# Nanobody edits against a RING-type E3 ubiquitin transferase

The target is a RING-type E3 ubiquitin transferase from Pentapetalae.

Target sequence: MNNPGTLATKQVGEKGLSVSELEKLPKVTGKELLLGTDCAVCLEEVGAEQPARMVPGCNHGFHLECADTWLSEHPICPVCRAKLEPMLFDPSDVNP

Starting nanobody, numbered sequentially along its chain: EVQLVESGGGLVQPGGSLRLSCAASDYTFEYYNMGWYRQAPGKGREFVAAISFAGYTKYADSVKGRFTISRDNSKNTVYLQMNSLRAEDTAVYYCAALDNYTLRAAYWGQGTQVTVSS

This is the structural model for those sequences.
Amino acid sequence: MNNPGTLATKQVGEKGLSVSELEKLPKVTGKELLLGTDCAVCLEEVGAEQPARMVPGCNHGFHLECADTWLSEHPICPVCRAKLEPMLFDPSDVNP
Amino acid sequence: EVQLVESGGGLVQPGGSLRLSCAASDYTFEYYNMGWYRQAPGKGREFVAAISFAGYTKYADSVKGRFTISRDNSKNTVYLQMNSLRAEDTAVYYCAALDNYTLRAAYWGQGTQVTVSS
Repeated sequence: MNNPGTLATKQVGEKGLSVSELEKLPKVTGKELLLGTDCAVCLEEVGAEQPARMVPGCNHGFHLECADTWLSEHPICPVCRAKLEPMLFDPSDVNP
Repeated sequence: EVQLVESGGGLVQPGGSLRLSCAASDYTFEYYNMGWYRQAPGKGREFVAAISFAGYTKYADSVKGRFTISRDNSKNTVYLQMNSLRAEDTAVYYCAALDNYTLRAAYWGQGTQVTVSS
């Protein structure tokens, strides 16, 4: 019986992003957020100099740590629920 | 189209406790940020507490340390445990489902009266 207490074993349910996939997401600061500075994950504002992530495609933004924690378990935008597609990370990697 | 129904209000003495419940009628409850607001007579509606879909909580300064918001996604229910109640906590308490983009209340319950009588 698999008890998925590790990130590598979450293949039966919705699979989150790996550390390497998370690192490919845009890392910005709060002042660079395009659509607003309120983090839907923790309910607090992202300060102008605080590290932040934007979800590719929809550009919804969150605190860096909030986004990475959520996306490591749920590969969907917390605001619009758009699924993050694998091609958003490295679609040009032709040498598998 | 989220329907929210609050319960658990009533009359209580200062220093007492009450637990409010808010039952939601939406299958997507687990994805909503939820909040409690209150409105005293002659005042605007004010924020009390919120809980995110990820379990983070936020409280107004006036209730911090006395009130606890929680959720049970299996019952589509949000709770507000109110301890050490004071006269200034007297209000109609409203449950709300928040818009995850604006973090403003998008859907409201009809409210439940809490009266703290000294």

All structures and binding effects described here are predicted by computation, and none has been measured.

## CDR1 and the target surface facing it

Q: The first trial changes the binder's Asn33 to His. What happens?

A: Predicted binding is greatly reduced. Asn33 hydrogen-bonds to the backbone of target Ala40 and rests against target Leu43, whereas the His variant cannot be placed reliably. The bulkier ring may be unable to make that bond in the space available. The starting sequence remains the working design.

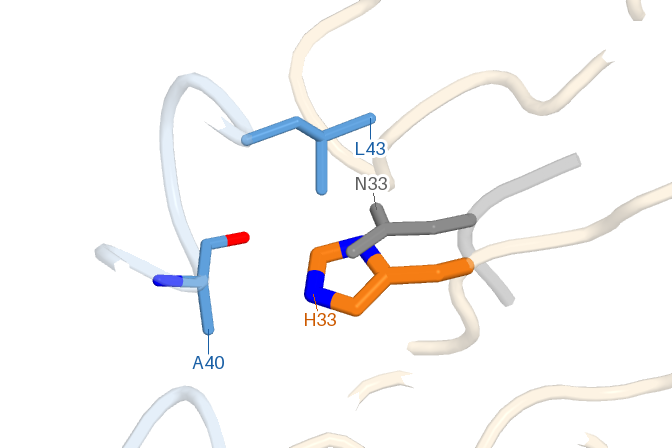
Asn33 to His near Ala40 and Leu43, with the old side chain gray, the new one orange and target residues blue. Each close-up shows one of several predicted models, with close polar atoms joined by dashes; the discussion ignores those that don't recur across predictions.

Q: What does Thr28 to Asp do?

A: Predicted affinity rises. Thr28 only grazes target Arg81, while Asp lies against it and forms a salt bridge. Pairing opposite charges probably explains the gain, and Asp28 joins the working design.

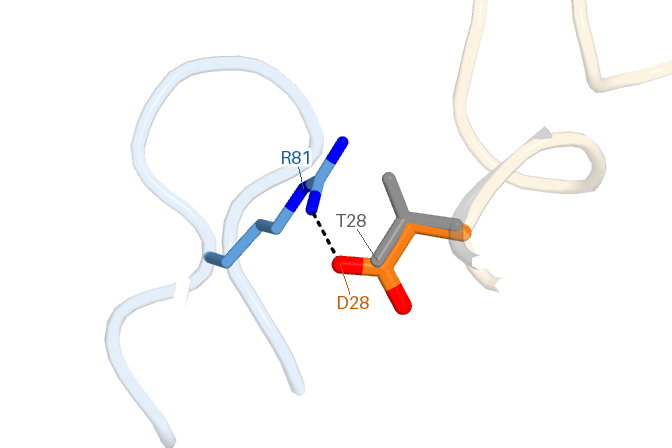
Thr28 to Asp beside target Arg81, with the old binder laid onto the new pose.

Q: How does Tyr31 to Trp fare?

A: Predicted binding is essentially unchanged. Both rings lie against target Trp70, Ile76 and Arg81, so the larger one appears to add nothing useful. Tyr31 stays.

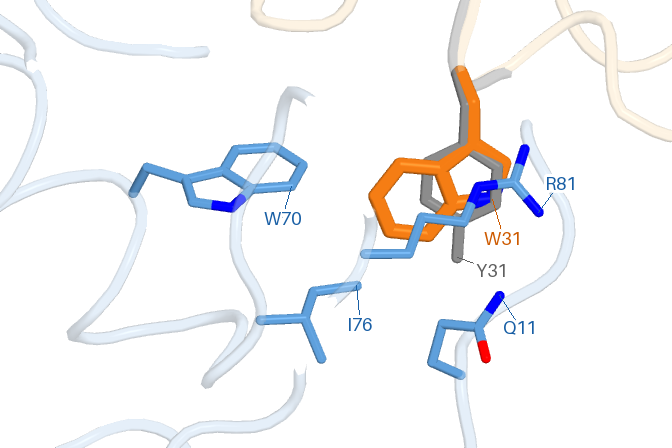
Tyr31 to Trp near target Trp70, Ile76 and Arg81, with the old binder laid onto the new pose.

## CDR1 and CDR2 around target Ala40, Val41 and Trp70

Q: What follows from Phe53 to Ile in CDR2?

A: The edit is predicted to strengthen binding. Phe53 touches target Ala40, Val41, Trp70 and Pro78, while Ile retains only the helix residue Trp70 and the loop residue Pro78. Losing contacts does not explain a gain, though a compact hydrophobic side chain may fit more easily here. Ile53 is carried forward.

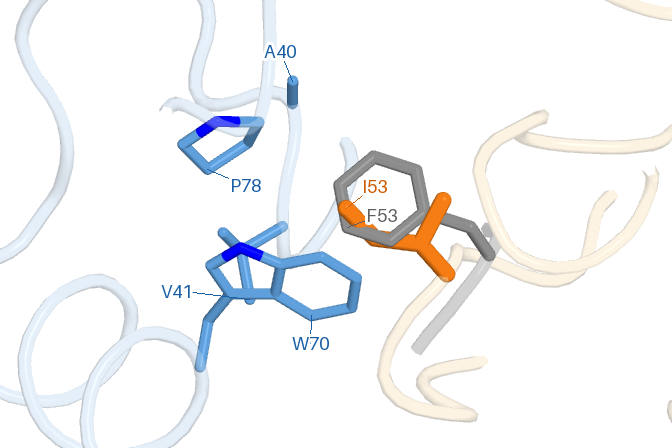
Phe53 to Ile among target Ala40, Val41, Trp70 and Pro78.

Q: How does the design respond to Asn33 to Val?

A: Predicted affinity falls sharply. Val still touches target Leu43, but its nonpolar side chain cannot hydrogen-bond to target Ala40. A new bond from the binder's Tyr31 backbone to target Arg81 apparently fails to compensate, and Asn33 is retained.

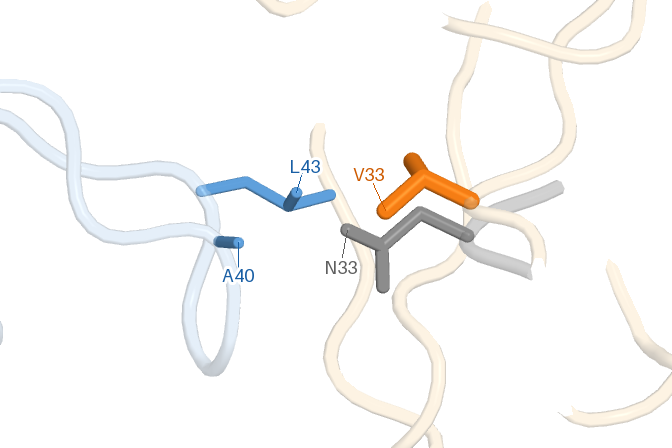
Asn33 to Val beside target Ala40 and Leu43.

Q: What if Ile53 to Tyr is combined with Tyr56 to Phe?

A: Predicted binding is much reduced. In the working design, Ile53 meets target Trp70 and Pro78, and Tyr56 covers target Val41 and Cys42. The variant has no dependable pose. Added bulk at 53 or the missing hydroxyl at 56 could be responsible, but this trial cannot separate them. Neither edit is kept.

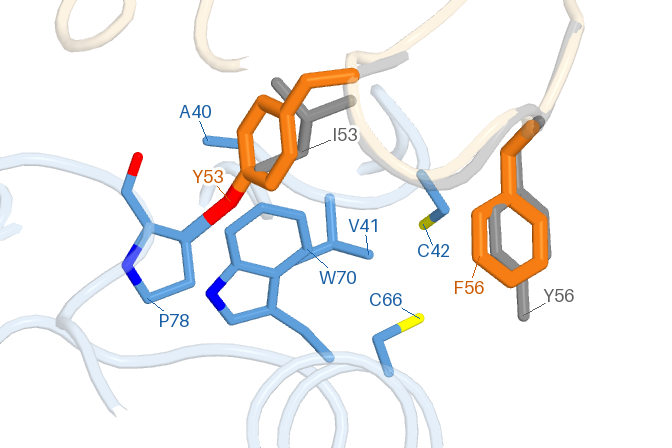
Ile53 to Tyr and Tyr56 to Phe near target Val41, Cys42, Trp70 and Pro78.

Q: What comes of Asn33 to Leu?

A: It is predicted to weaken binding greatly, and the model finds no convincing arrangement of the complex. Leu is close to Asn in size but lacks the amide that bonds to target Ala40, suggesting that shape alone is insufficient. Asn33 stays.

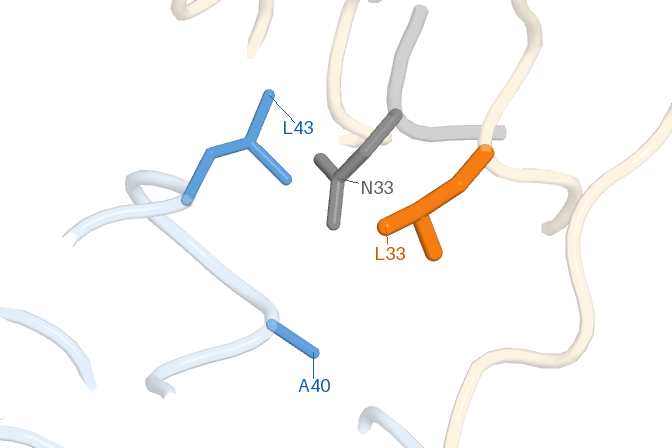
Asn33 to Leu near target Ala40 and Leu43.

Q: What is the effect of Glu30 to Arg in CDR1?

A: Predicted affinity stays about level. Glu30 merely brushes target Trp70, and Arg makes no lasting contact with the target. Charge seems to matter little at this peripheral position, and the working design keeps Glu30.

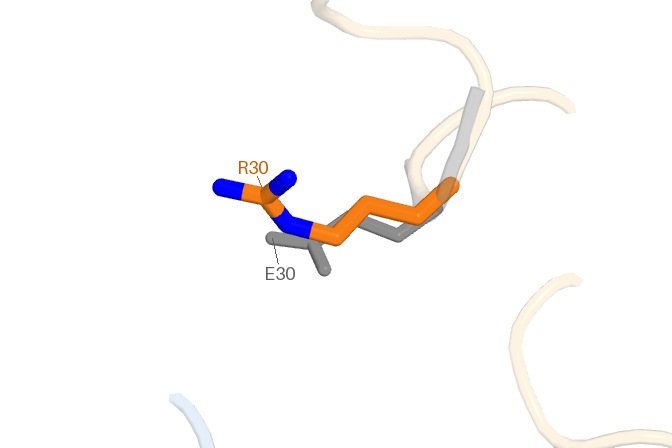
Glu30 to Arg, with no target residue close enough to be drawn.

Q: How does Ser52 to Ala in CDR2 turn out?

A: Predicted binding is reduced. Ser52 hydrogen-bonds to the backbone of target Val41 and touches target Leu43. Ala keeps the Leu43 contact and also meets target Cys42, but has no hydroxyl for the bond. That loss is the likely cost, and Ser52 remains.

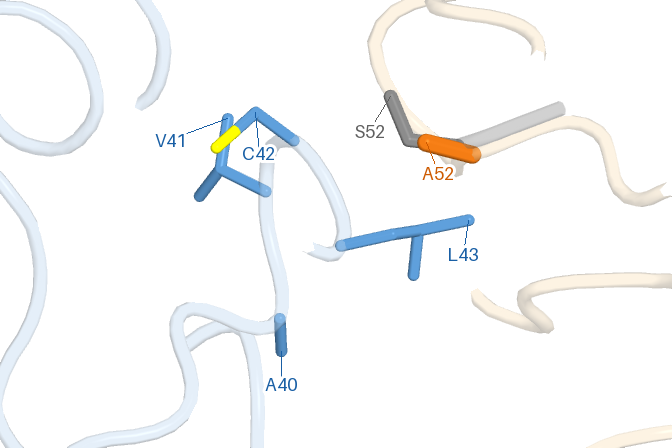
Ser52 to Ala beside target Val41, Cys42 and Leu43.

Q: What happens with Asn33 to Asp and Tyr56 to Arg together?

A: Predicted affinity falls steeply, and the binder's placement becomes uncertain. Asp lacks the amide hydrogens that Asn33 can donate to the backbone of target Ala40. Arg replaces the ring covering target Val41 and Cys42 with a flexible, charged chain. Either edit or both could be at fault, and both are dropped.

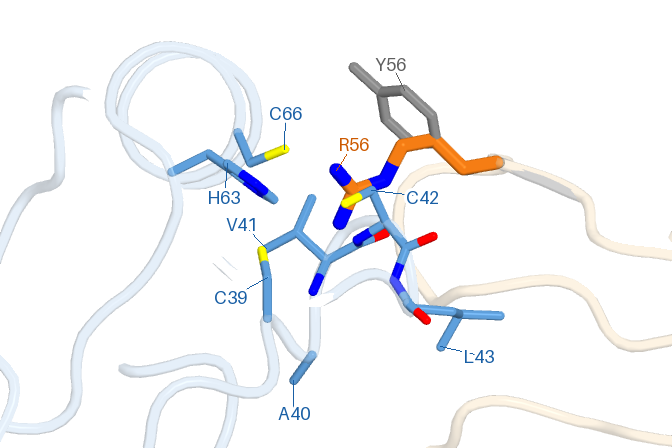
Tyr56 to Arg near target Val41, Cys42 and Leu43, with the variant laid onto the earlier design's pose.

Q: What does Ala54 to Tyr do in CDR2?

A: This edit is predicted to weaken binding severely. Ala54 makes only glancing contact with target Val41, and the Tyr variant yields no trustworthy pose. There may be too little room for a ring, so light contact need not mean free space. Ala54 stays.

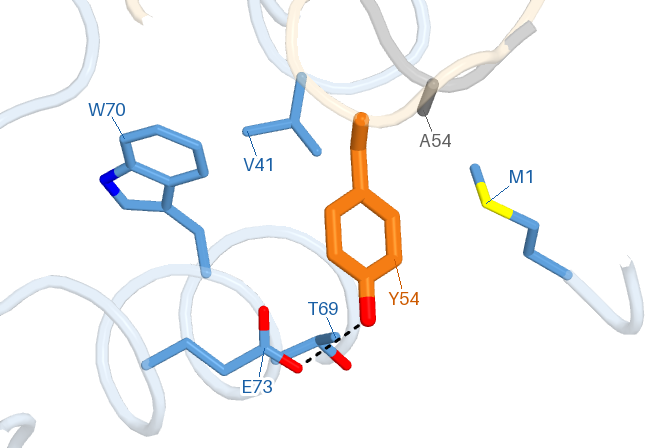
Ala54 to Tyr near target Val41, Thr69, Trp70 and Glu73.

## The target loop from Asp38 to Leu43

Q: How does Leu103 to Val in CDR3 fare?

A: Predicted binding is greatly reduced. Leu103 reaches target Asp38, Ala40 and Leu43, but the shorter Val touches only Asp38. It probably leaves the loop's hydrophobic side chains less well covered. The working design keeps Leu103.

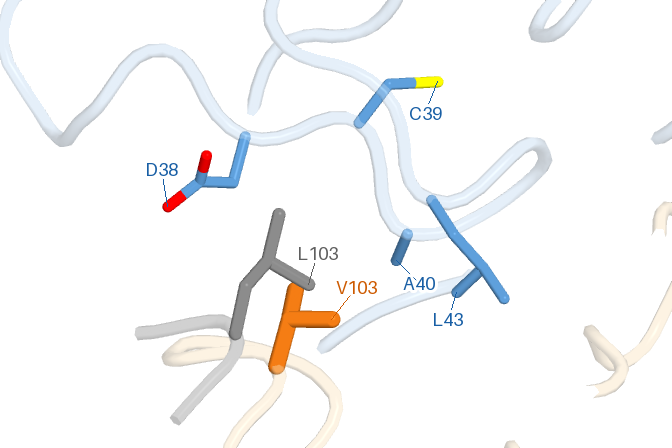
Leu103 to Val near target Asp38, Ala40 and Leu43.

Q: What follows from Asn33 to Met?

A: Predicted affinity drops a long way, and no reliable pose emerges. Met is flexible but offers no substitute for the hydrogen bond to target Ala40. Like the earlier edits here, this suggests a need for Asn's particular polar geometry, and Asn33 is kept.

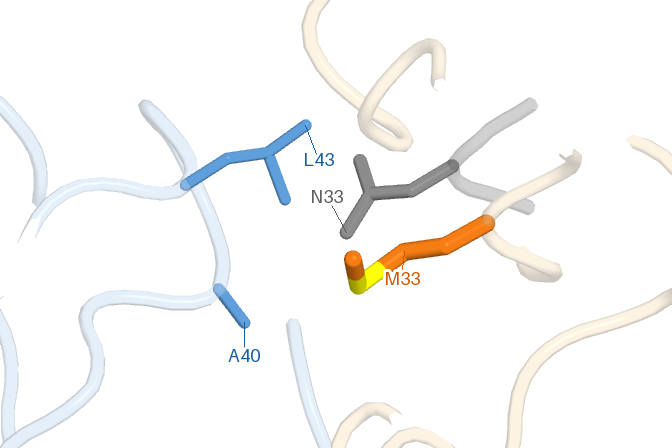
Asn33 to Met near target Ala40 and Leu43.

Q: What is the result of Ser52 to Phe?

A: Predicted binding is far weaker, with the complex left poorly defined. Like Ala, Phe lacks the hydroxyl that bonds to target Val41. Its ring may also crowd the loop, which would account for the heavier penalty. Ser52 stays.

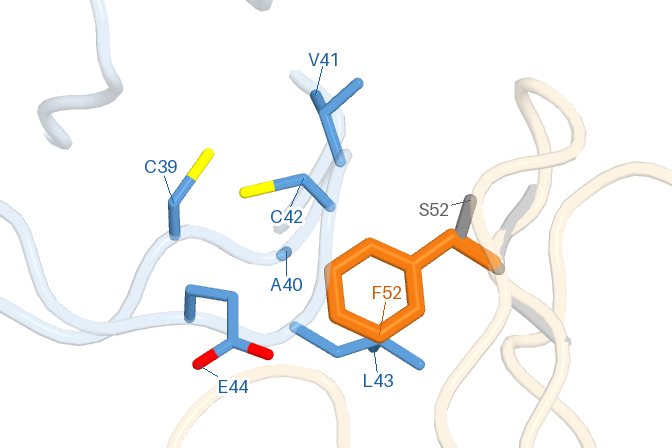
Ser52 to Phe near target Val41, Cys42 and Leu43, with the variant laid onto the earlier design's pose.

## CDR3 and CDR2 at the target's loops

Q: What happens when Tyr101 to Leu is paired with Ala105 to Pro in CDR3?

A: Predicted binding is improved. Tyr101 hydrogen-bonds to the backbone of target Leu35 and touches that residue, the strand residue His60 and Val79. Leu keeps only Val79, and neither Ala nor Pro at 105 makes steady target contact. Elsewhere, binder Tyr32 gains contact with target Arg81, while binder Leu103 loses target Ala40.

These contacts do not readily explain the gain. Pro may stiffen CDR3, or Leu may let it settle differently, but neither edit is tested alone. Both enter the working design.

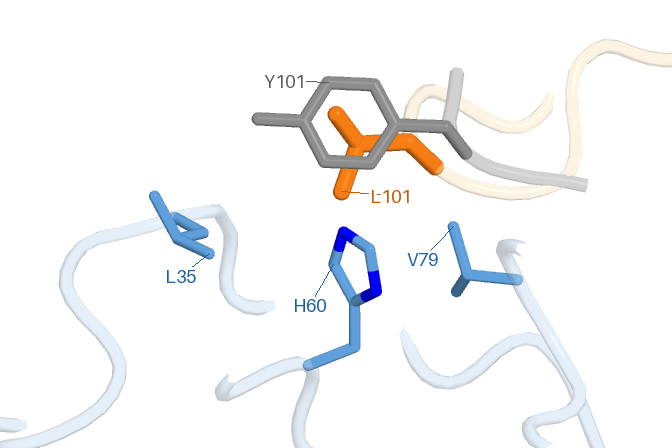
Tyr101 to Leu near target Leu35, His60 and Val79.

Q: What comes of Ser52 to Met?

A: Predicted affinity falls sharply, and the binder cannot be positioned with confidence. As with Phe, the likely causes are the lost hydrogen bond to target Val41 and extra bulk against the loop. Ser52 is retained.

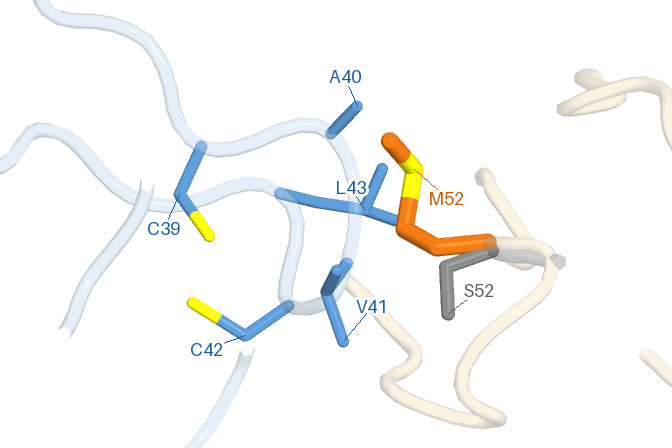
Ser52 to Met near target Val41, Cys42 and Leu43, with the variant laid onto the earlier design's pose.

## What this target wants from a binder

The best design overall carries Thr28 to Asp, Phe53 to Ile, Tyr101 to Leu and Ala105 to Pro. Its predicted binding is far stronger than that of the starting nanobody, and its interface is modelled with confidence.

Final sequence: EVQLVESGGGLVQPGGSLRLSCAASDYDFEYYNMGWYRQAPGKGREFVAAISIAGYTKYADSVKGRFTISRDNSKNTVYLQMNSLRAEDTAVYYCAALDNLTLRPAYWGQGTQVTVSS

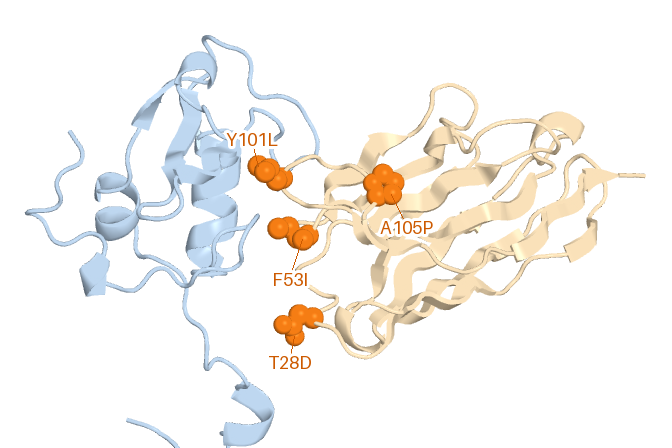
The final complex, with the target pale blue, the binder pale orange and side chains that differ from the start shown as orange spheres.

The predictions favor small polar side chains that hydrogen-bond to the target's loop backbone: binder Asn33 to Ala40 and binder Ser52 to Val41. Binder Asn100 makes a similar bond to target Pro78, though no trial tests it.

Around these bonds, they favor hydrophobic side chains of suitable size. Ile53 suits target Trp70 and Pro78, and Leu103 is long enough to reach target Leu43. Leu101, beside target Val79, is supported only together with Pro105. Tyr56 covers target Val41 and Cys42, but is never varied alone.

Near target Arg81, the predictions favor an acidic residue at binder position 28, although its salt bridge is not among the final model's steady contacts. Binder Tyr31 and Tyr32 lie against that arginine, and neither a larger ring at 31 nor a charge reversal at 30 brings a predicted benefit.

The edits to avoid, on these predictions, are replacing Asn33, removing the hydroxyl of Ser52, adding bulk at 52 or 54, and shortening Leu103.